The target was a DUF6916 domain-containing protein from Chloroflexota.

Target sequence: MLDKMTKDSFEPYVNQIFNLDLDGQGLVPLQLTSVVSHPAYSGYQRAAPEGATLRQEGFTLTFRGPTRPALPQRMYNLAHESIGKLDMIFLVPVGEDGHGRIYEAVFN

Starting antibody Fv, numbered sequentially along each chain: VH: QVQLLQSGAELVRPGSSVKISCKASGYTFTDHYMHWVKQRPGQGLEWIGQIDPKKGKTHYNGNFRDKATLTADKSSSTAYMHLSSLTSEDSAVYFCARFLSLKNALDYWGQGTLVTVSA VL: DIQMTQSPASLSVSVGETVTITCRASENIIGMLIWYQQKQGKSPQLLVYAASKLADGVPSRFSGSGSGTQYSLKINSLQSEDFGSYYCQHYEYQALTFGAGTKLEIK

Backbone model:
């Protein structure tokens, strides 16, 4: 399911809460703040086959979470009211400010 | 059907200790953290600590770290709180409450146990 | 640590009135706010979770709202069974913090 998702799967839900299940210790709310596409990594390039060359675009989800807990970099299970389960999401902490901690999930 | 049944009222002397029990029924005891809360007469709620009944791991409010000890017995589905070196400031109603992780909330509470510390 | 400032401390009101109780967090808590009701001589009961979601069986005259650092519990058309104390609570991963409470009394 995740391998079929695109930027458009998430873009309608910017500013909405995704809940991270912290192994029975409660839900950690993560607000989706942006969905940004990026080109596929082009270090490998083939000549297009006849009729199609498909460059799959990657995208990055950015989340804002509470100051506590500080979530370490790992796979997490998330859920959204409309999207449903989002299992095995690799979250990377990328910063913090006075308003919370910032995390990214990159889809290549 | 979820029920938390606490042990009865305690009248104790200063310097002694007391152990309060909280027997859980109607759910899988080891699937939910148990919390303990203090309420002095006419006053608000004060969080004491939590226990993971599956692994026995605890976390305490710093004000209670030298006062309260939380344990759990999986075989009897019972959580316990031991209060030591009692003073009059420990006179209160003590509640156990089940943590529901899907709501970040204490969804079921015991009936409370009154502890009265009297010289 | 995150502190919860609840106001007012007490409120005298009549049946049928509308009441608002507030809870302010010292930091952005992203809707991690719970409301409990405690009737005189009883255990607290879960009223609202996730700032705005009603627990099962809670009448629709109760509503929770807020975001960031400011949260409210509103009771429309107060009923006689609504008198008691109300507490906000924040879950701070492996710890809980209660507001000081609001006592709602008959005028």
């Amino acid at each position: 399911m995740l391998d079929k998702m695109t930027k458009d799967s998430f873009e309608p839900y910017v500013n909405q809460i995704f809940n991270l299940d912290l192994d029975g210790q409660g839900l950690v709310p993560l607000q989706l703040t942006s969905v940004v596409s990026h080109p596929a990594y082009s270090g490998y390039q083939r000549a297009a086959p006849e009729g199609a060359t498909l460059r799959q675009e990657g995208f990055t989800l950015t989340f804002r979470g509470p100051t506590r807990p500080a979530l370490p970099q790992r796979m997490y299970n998330l859920a959204h009211e409309s999207i449903g389960k989002l299992d095995m999401i690799f979250l990377v902490p990328v910063g913090e400010d006075g308003h919370g901690r910032i995390y990214e999930a990159v889809f290549n | 059907q979820v029920q938390l049944l606490q042990s009865g009222a305690e009248l104790v002397r200063p310097g002694s200790s007391v152990k309060i029990s909280c027997k859980a029924s109607g759910y899988t005891f080891t699937d939910h953290y148990m919390h303990w809360v203090k309420q002095r007469p006419g006053q608000g709620l004060e969080w004491i600590g939590q226990i993971d009944p599956k692994k026995g791991k605890t976390h305490y409010n710093g004000n209670f770290r030298d006062k309260a000890t939380l344990t759990a017995d999986k075989s009897s589905s019972t959580a316990y709180m031991h209060l030591s070196s009692l003073t009059s400031e420990d006179s209160a109603v003590y509640f156990c409450a089940r943590f529901l992780s899907l709501k970040n909330a204490l969804d079921y509470w015991g009936q409370g146990t009154l502890v009265t510390v009297s010289a | 640590d995150i502190q919860m400032t609840q106001s007012p401390a007490s409120l005298s009101v009549s049946v049928g009135e509308t009441v608002t109780i507030t809870c302010r967090a010292s930091e952005n808590i992203i809707g991690m706010l719970i409301w409990y009701q405690q009737k005189q001589g009883k255990s607290p009961q879960l009223l609202v979770y996730a700032a705005s979601k009603l627990a099962d069986g809670v009448p629709s005259r109760f509503s929770g709202s807020g975001s960031g650092t400011q949260y409210s519990l509103k009771i429309n058309s107060l009923q006689s069974e609504d008198f008691g104390s109300y507490y906000c609570q924040h879950y701070e991963y492996q710890a809980l913090t209660f507001g000081a409470g609001t006592k709602l009394e008959i005028k």

The structures and binding effects described here, however plausible, were computed rather than measured.

Bearing heavy-chain N104K and light-chain Y93L, the first mutant was predicted to bind far less strongly than the starting design. In CDR-H3, N104 had hydrogen-bonded to the backbone of target L27, while Y93 in CDR-L3 had rested against target L22, Q25 and P69 and hydrogen-bonded to Q25. The mutant could not be placed reliably on the target, leaving the cause unclear.

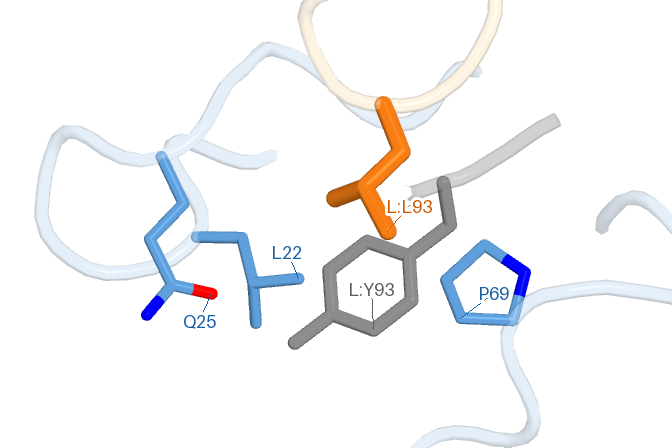
Light-chain Y93L near target L22, Q25 and P69, with the old side chain gray, the new one orange and target residues blue. Each close-up shows one of several predicted models, with close polar atoms joined by dashes; some don't hold up in repeat predictions, and the text doesn't count them.

Introducing heavy-chain L102Y and light-chain Y93K into the starting design sharply lowered predicted binding. L102, in CDR-H3, had only grazed target L27. A charged lysine may have suited the nonpolar target L22 and P69 poorly, but the swaps came together and yielded no trustworthy complex.

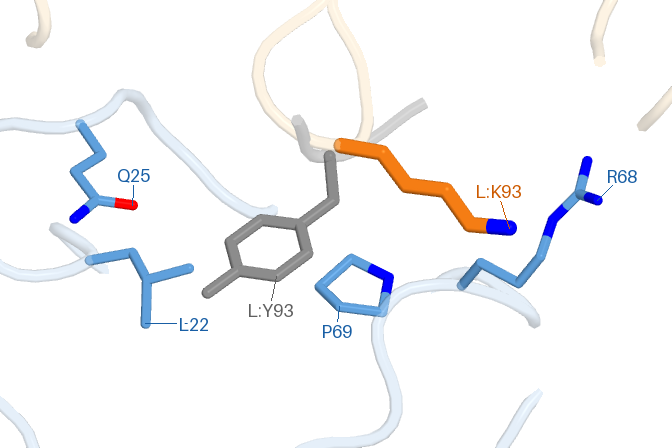
Light-chain Y93K beside target L22, Q25, R68 and P69.

The takeaway for light-chain I30F and G31L: predicted binding improved. In CDR-L1, F30 kept isoleucine's contacts with target P29, R64, G65 and P66 and added I17, which L31 also reached. The extra nonpolar coverage plausibly outweighed losses nearby, including a hydrogen bond from light-chain N28 to the backbone of target H99. This mutant became the incumbent, the design to build on and beat.

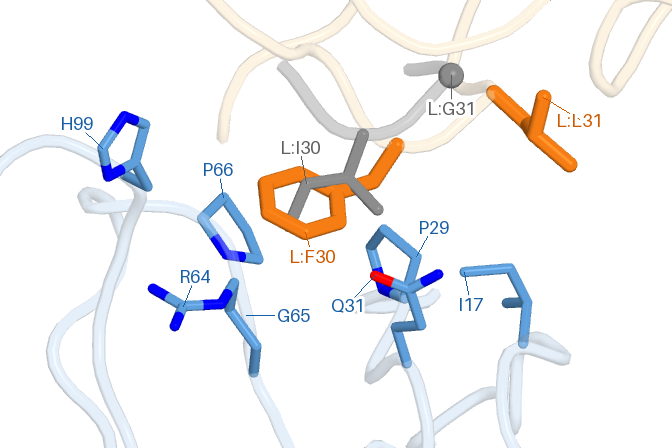
Light-chain I30F and G31L with target I17, P29, R64, G65 and P66.

In the computational screen, heavy-chain S101G with light-chain F30Y was predicted to weaken binding. S101, in CDR-H3, had sat against target G24, which glycine merely brushed. Y30 kept the ring's contacts and added a hydrogen bond to the backbone of target H99, but light-chain Y93 and Q94 lost contacts with target Q25. Either swap could have been responsible, and neither was kept.

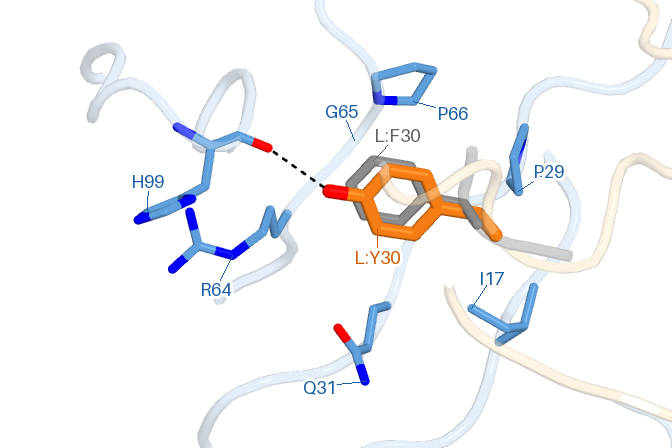
Light-chain F30Y among target I17, P29, R64, P66 and H99.

Relative to the incumbent, heavy-chain L102I with light-chain F30G greatly weakened the modelled association. I102 skimmed target L27 just as leucine had. Glycine, however, gave up the ring that had spanned target I17, P29 and R64 through P66. That looked like the main cost, and new polar contacts from light-chain E27 and N28 apparently could not cover it.

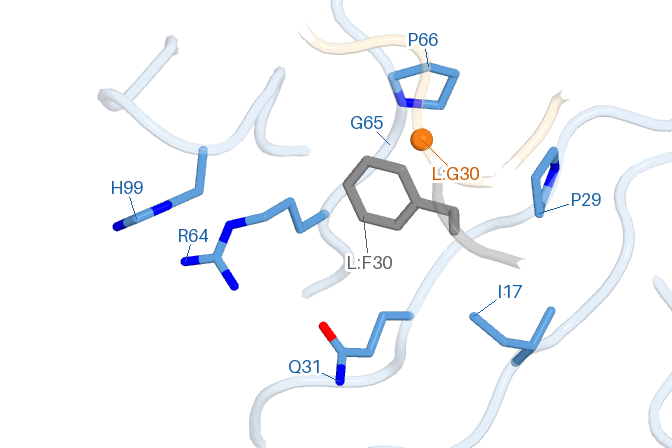
Light-chain F30G with target I17, P29, R64, G65 and P66.

Heavy-chain Y33F and F99I probably left the binder holding on less tightly, according to the prediction. Y33 in CDR-H1 had lightly touched target G24 and Q25, and F99 in CDR-H3 had lain against G26. Neither replacement kept a steady contact. A flat ring can cover glycine's exposed backbone, which isoleucine perhaps could not reach. Both swaps were dropped.

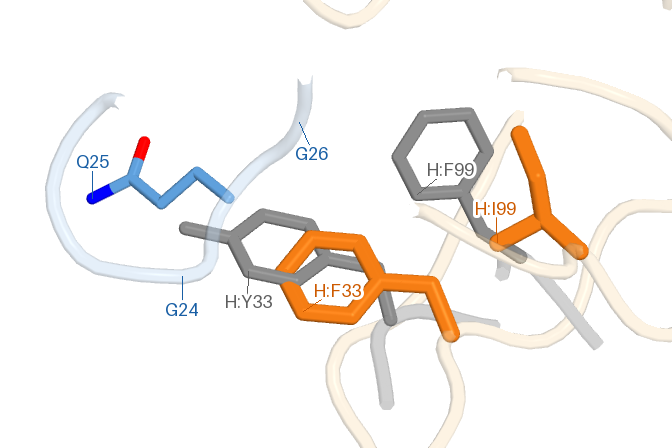
Heavy-chain F99I and Y33F near target G24, Q25 and G26.

Carrying light-chain E27A, the binder was expected to bind about as strongly as before. This CDR-L1 glutamate had made only glancing contact with target T67, and alanine made no lasting contact, so there was seemingly little to lose. The incumbent stayed.

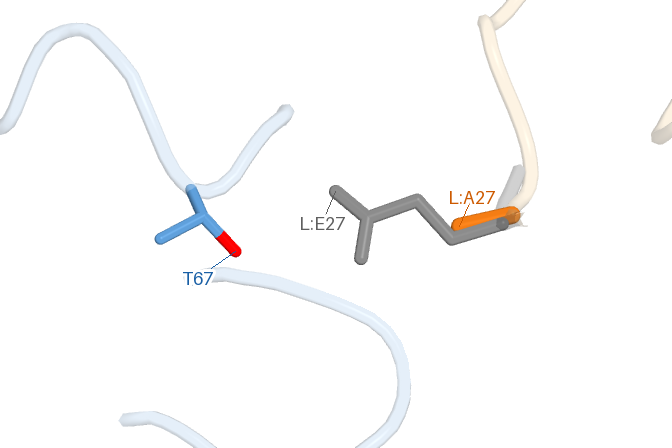
Light-chain E27A beside target T67.

Introducing heavy-chain S101L and light-chain Q94T lowered computed binding. Leucine extended serine's contact with target G24 to G26 and L27. But the shorter T94 in CDR-L3 lost glutamine's hydrogen bond to target Q25, and light-chain Y93 lost its own. Those losses or the extra bulk in CDR-H3 might have mattered; the pair was discarded without separating the two.

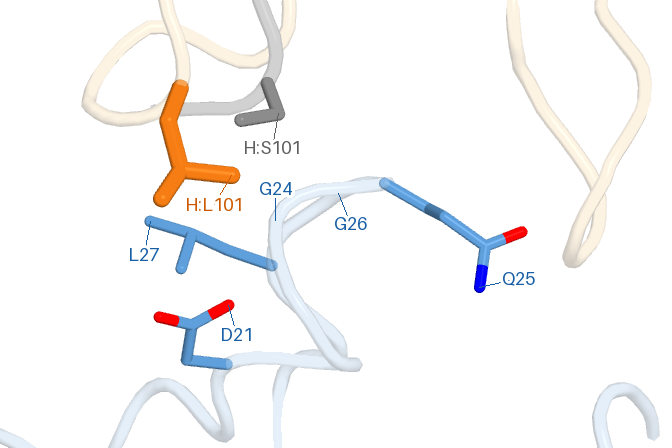
Heavy-chain S101L alongside target G24, G26 and L27.

For heavy-chain S101D with light-chain Y93F, the takeaway was that predicted binding deteriorated severely. The swaps put a negative charge where serine had met target G24 and removed the hydroxyl from the ring beside target Q25. Burying aspartate without a partner is costly, but no dependable arrangement emerged to show whether that had happened.

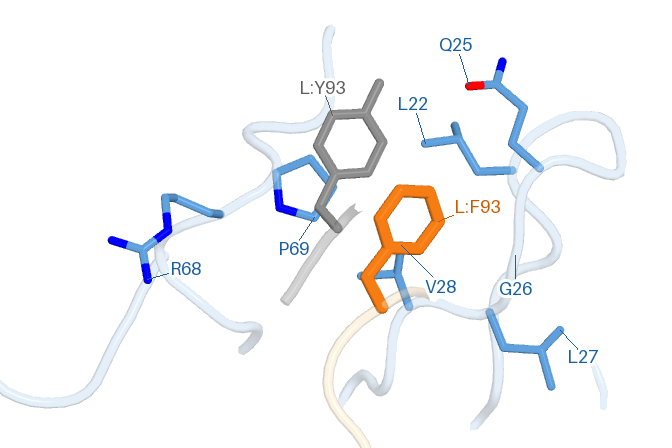
Light-chain Y93F with target L22, Q25 and P69.

Light-chain A95T was predicted to strengthen binding and joined the incumbent. Alanine at this CDR-L3 position had no stable target contact, and threonine only brushed target R68. Meanwhile, light-chain E92 lost its salt bridge to R68, and light-chain Q94 its hydrogen bond to target Q25. The contacts did not explain the gain.

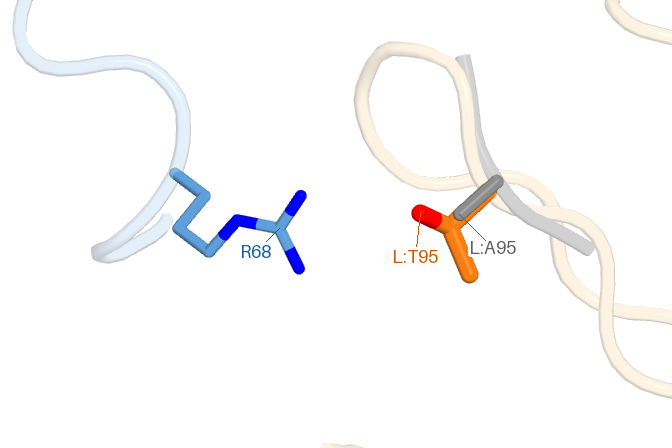
Light-chain A95T next to target R68.

Against the new incumbent, heavy-chain N104Y with light-chain Y93V made the modelled association much weaker. Y104 touched target N19, L27 and P29 but lacked asparagine's hydrogen bond to the L27 backbone. V93 met target V28 instead of L22 and P69. The whole binder shifted, losing contacts with target I17, G24 and G26, which suggested that one or both original residues had helped position it.

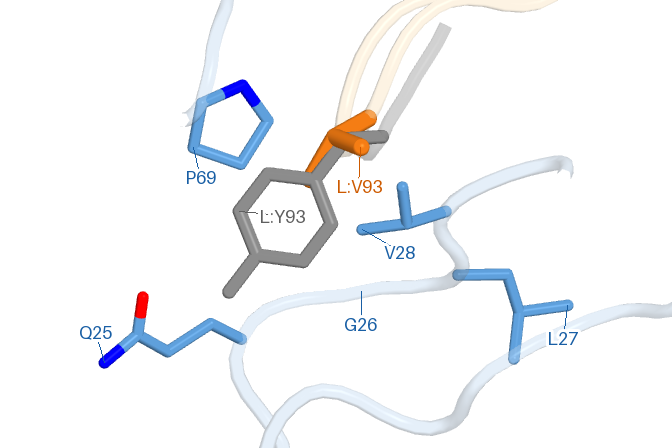
Light-chain Y93V near target Q25, V28 and P69, with the old binder laid onto the new pose.

With heavy-chain K103I and light-chain E92I, the binder was expected to hold the target more tightly. In CDR-L3, E92 had leaned on target R68, whereas I92 nestled against the nonpolar V28, P66 and P69. In CDR-H3, I103 just reached target L27, where lysine had made no steady contact. Heavy-chain Y33 and light-chain E27 and M32 also gained contacts. A better hydrophobic match was a plausible reason, though neither swap was tested alone. Both entered the incumbent.

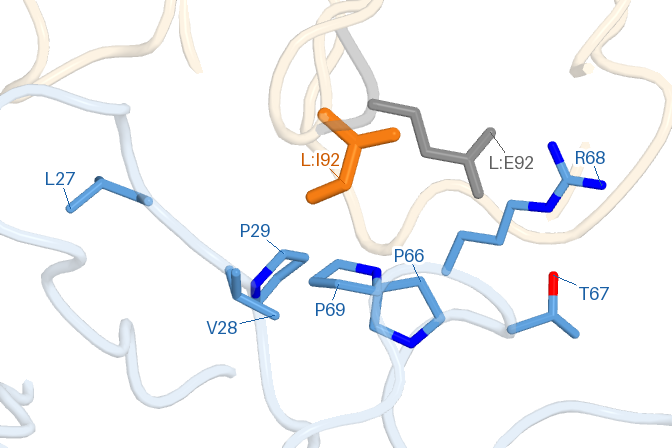
Light-chain E92I among target V28, P66, R68 and P69.

Bearing heavy-chain L102I and light-chain F30G on this updated background, the binder was predicted to bind far less strongly. Position 102 remained at the fringe of target L27. F30 had by now covered target Q31 as well, and glycine retained only a faint touch on P29. The gains elsewhere had apparently not made the ring dispensable.

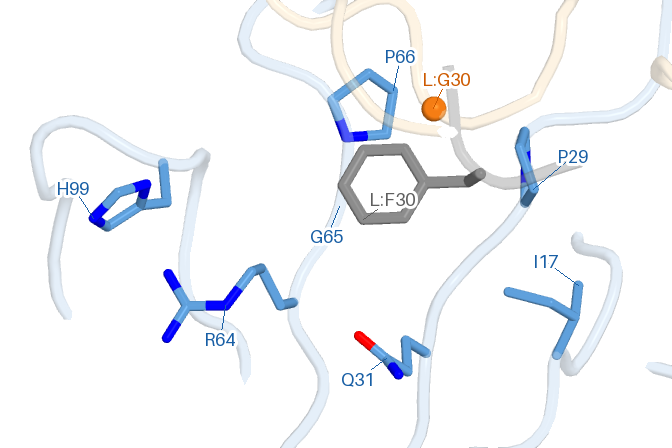
Light-chain F30G with target I17, P29, Q31, R64 and P66.

Introducing light-chain Y93F alone left predicted binding essentially intact, and the incumbent kept its tyrosine. Both rings rested on target L22 and P69, so the hydroxyl seemed unnecessary here. That cast suspicion on heavy-chain S101D in the earlier pairing, although Y93 had still hydrogen-bonded to target Q25 in that older background.

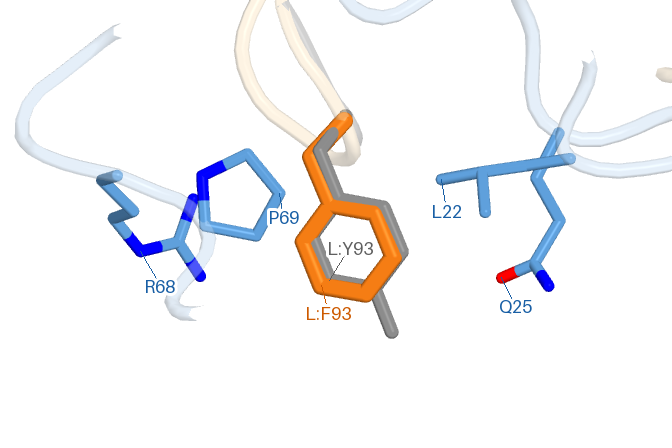
Light-chain Y93F beside target L22, Q25, R68 and P69.

The takeaway for heavy-chain L102F: computed binding held roughly steady. Phenylalanine, like leucine, only grazed target L27, suggesting that extra bulk bought little at this edge of the interface. The swap was not kept.

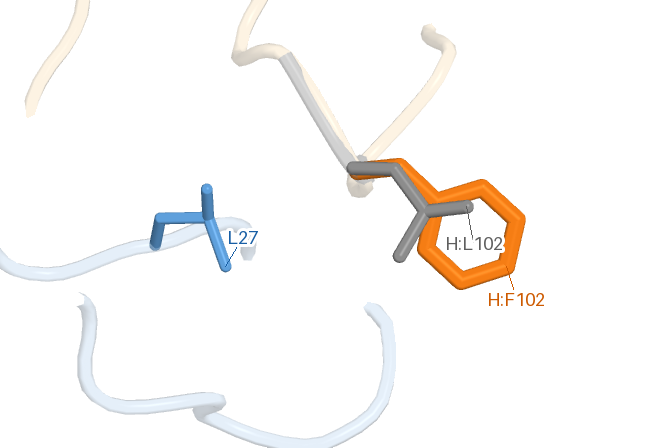
Heavy-chain L102F near target L27.

The best design overall combined heavy-chain K103I with light-chain I30F, G31L, E92I and A95T. It was predicted to bind far better than the starting design, with a confidently modelled interface.

Its sequence: VH: QVQLLQSGAELVRPGSSVKISCKASGYTFTDHYMHWVKQRPGQGLEWIGQIDPKKGKTHYNGNFRDKATLTADKSSSTAYMHLSSLTSEDSAVYFCARFLSLINALDYWGQGTLVTVSA VL: DIQMTQSPASLSVSVGETVTITCRASENIFLMLIWYQQKQGKSPQLLVYAASKLADGVPSRFSGSGSGTQYSLKINSLQSEDFGSYYCQHYIYQTLTFGAGTKLEIK

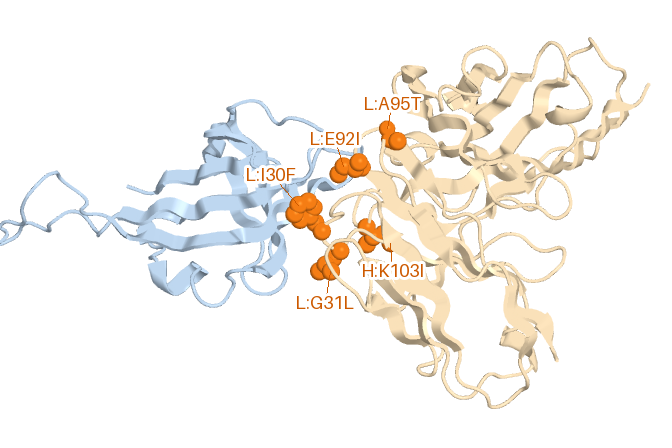
The whole final complex, with the target pale blue, the binder pale orange and side chains that differ from the start as orange spheres.

On the light chain, the predictions favored broad nonpolar coverage: phenylalanine at 30 across target I17, P29, Q31 and R64 through P66, leucine at 31 on I17, and isoleucine at 92 against V28, P66 and P69. Position 93 suited an aromatic ring over target L22 and P69, and threonine at 95 helped for reasons unclear.

On the heavy chain, they favored keeping a close fit along target G24 through L27, with aromatic Y33 and F99, small neutral S101, and N104 hydrogen-bonding to the backbone. Position 102 accepted leucine or phenylalanine.

The swaps to avoid were those that stripped the ring from light-chain 30 or 93, replaced heavy-chain N104, or put a negative charge at heavy-chain 101. Each accompanied a large predicted loss, though always alongside a second swap.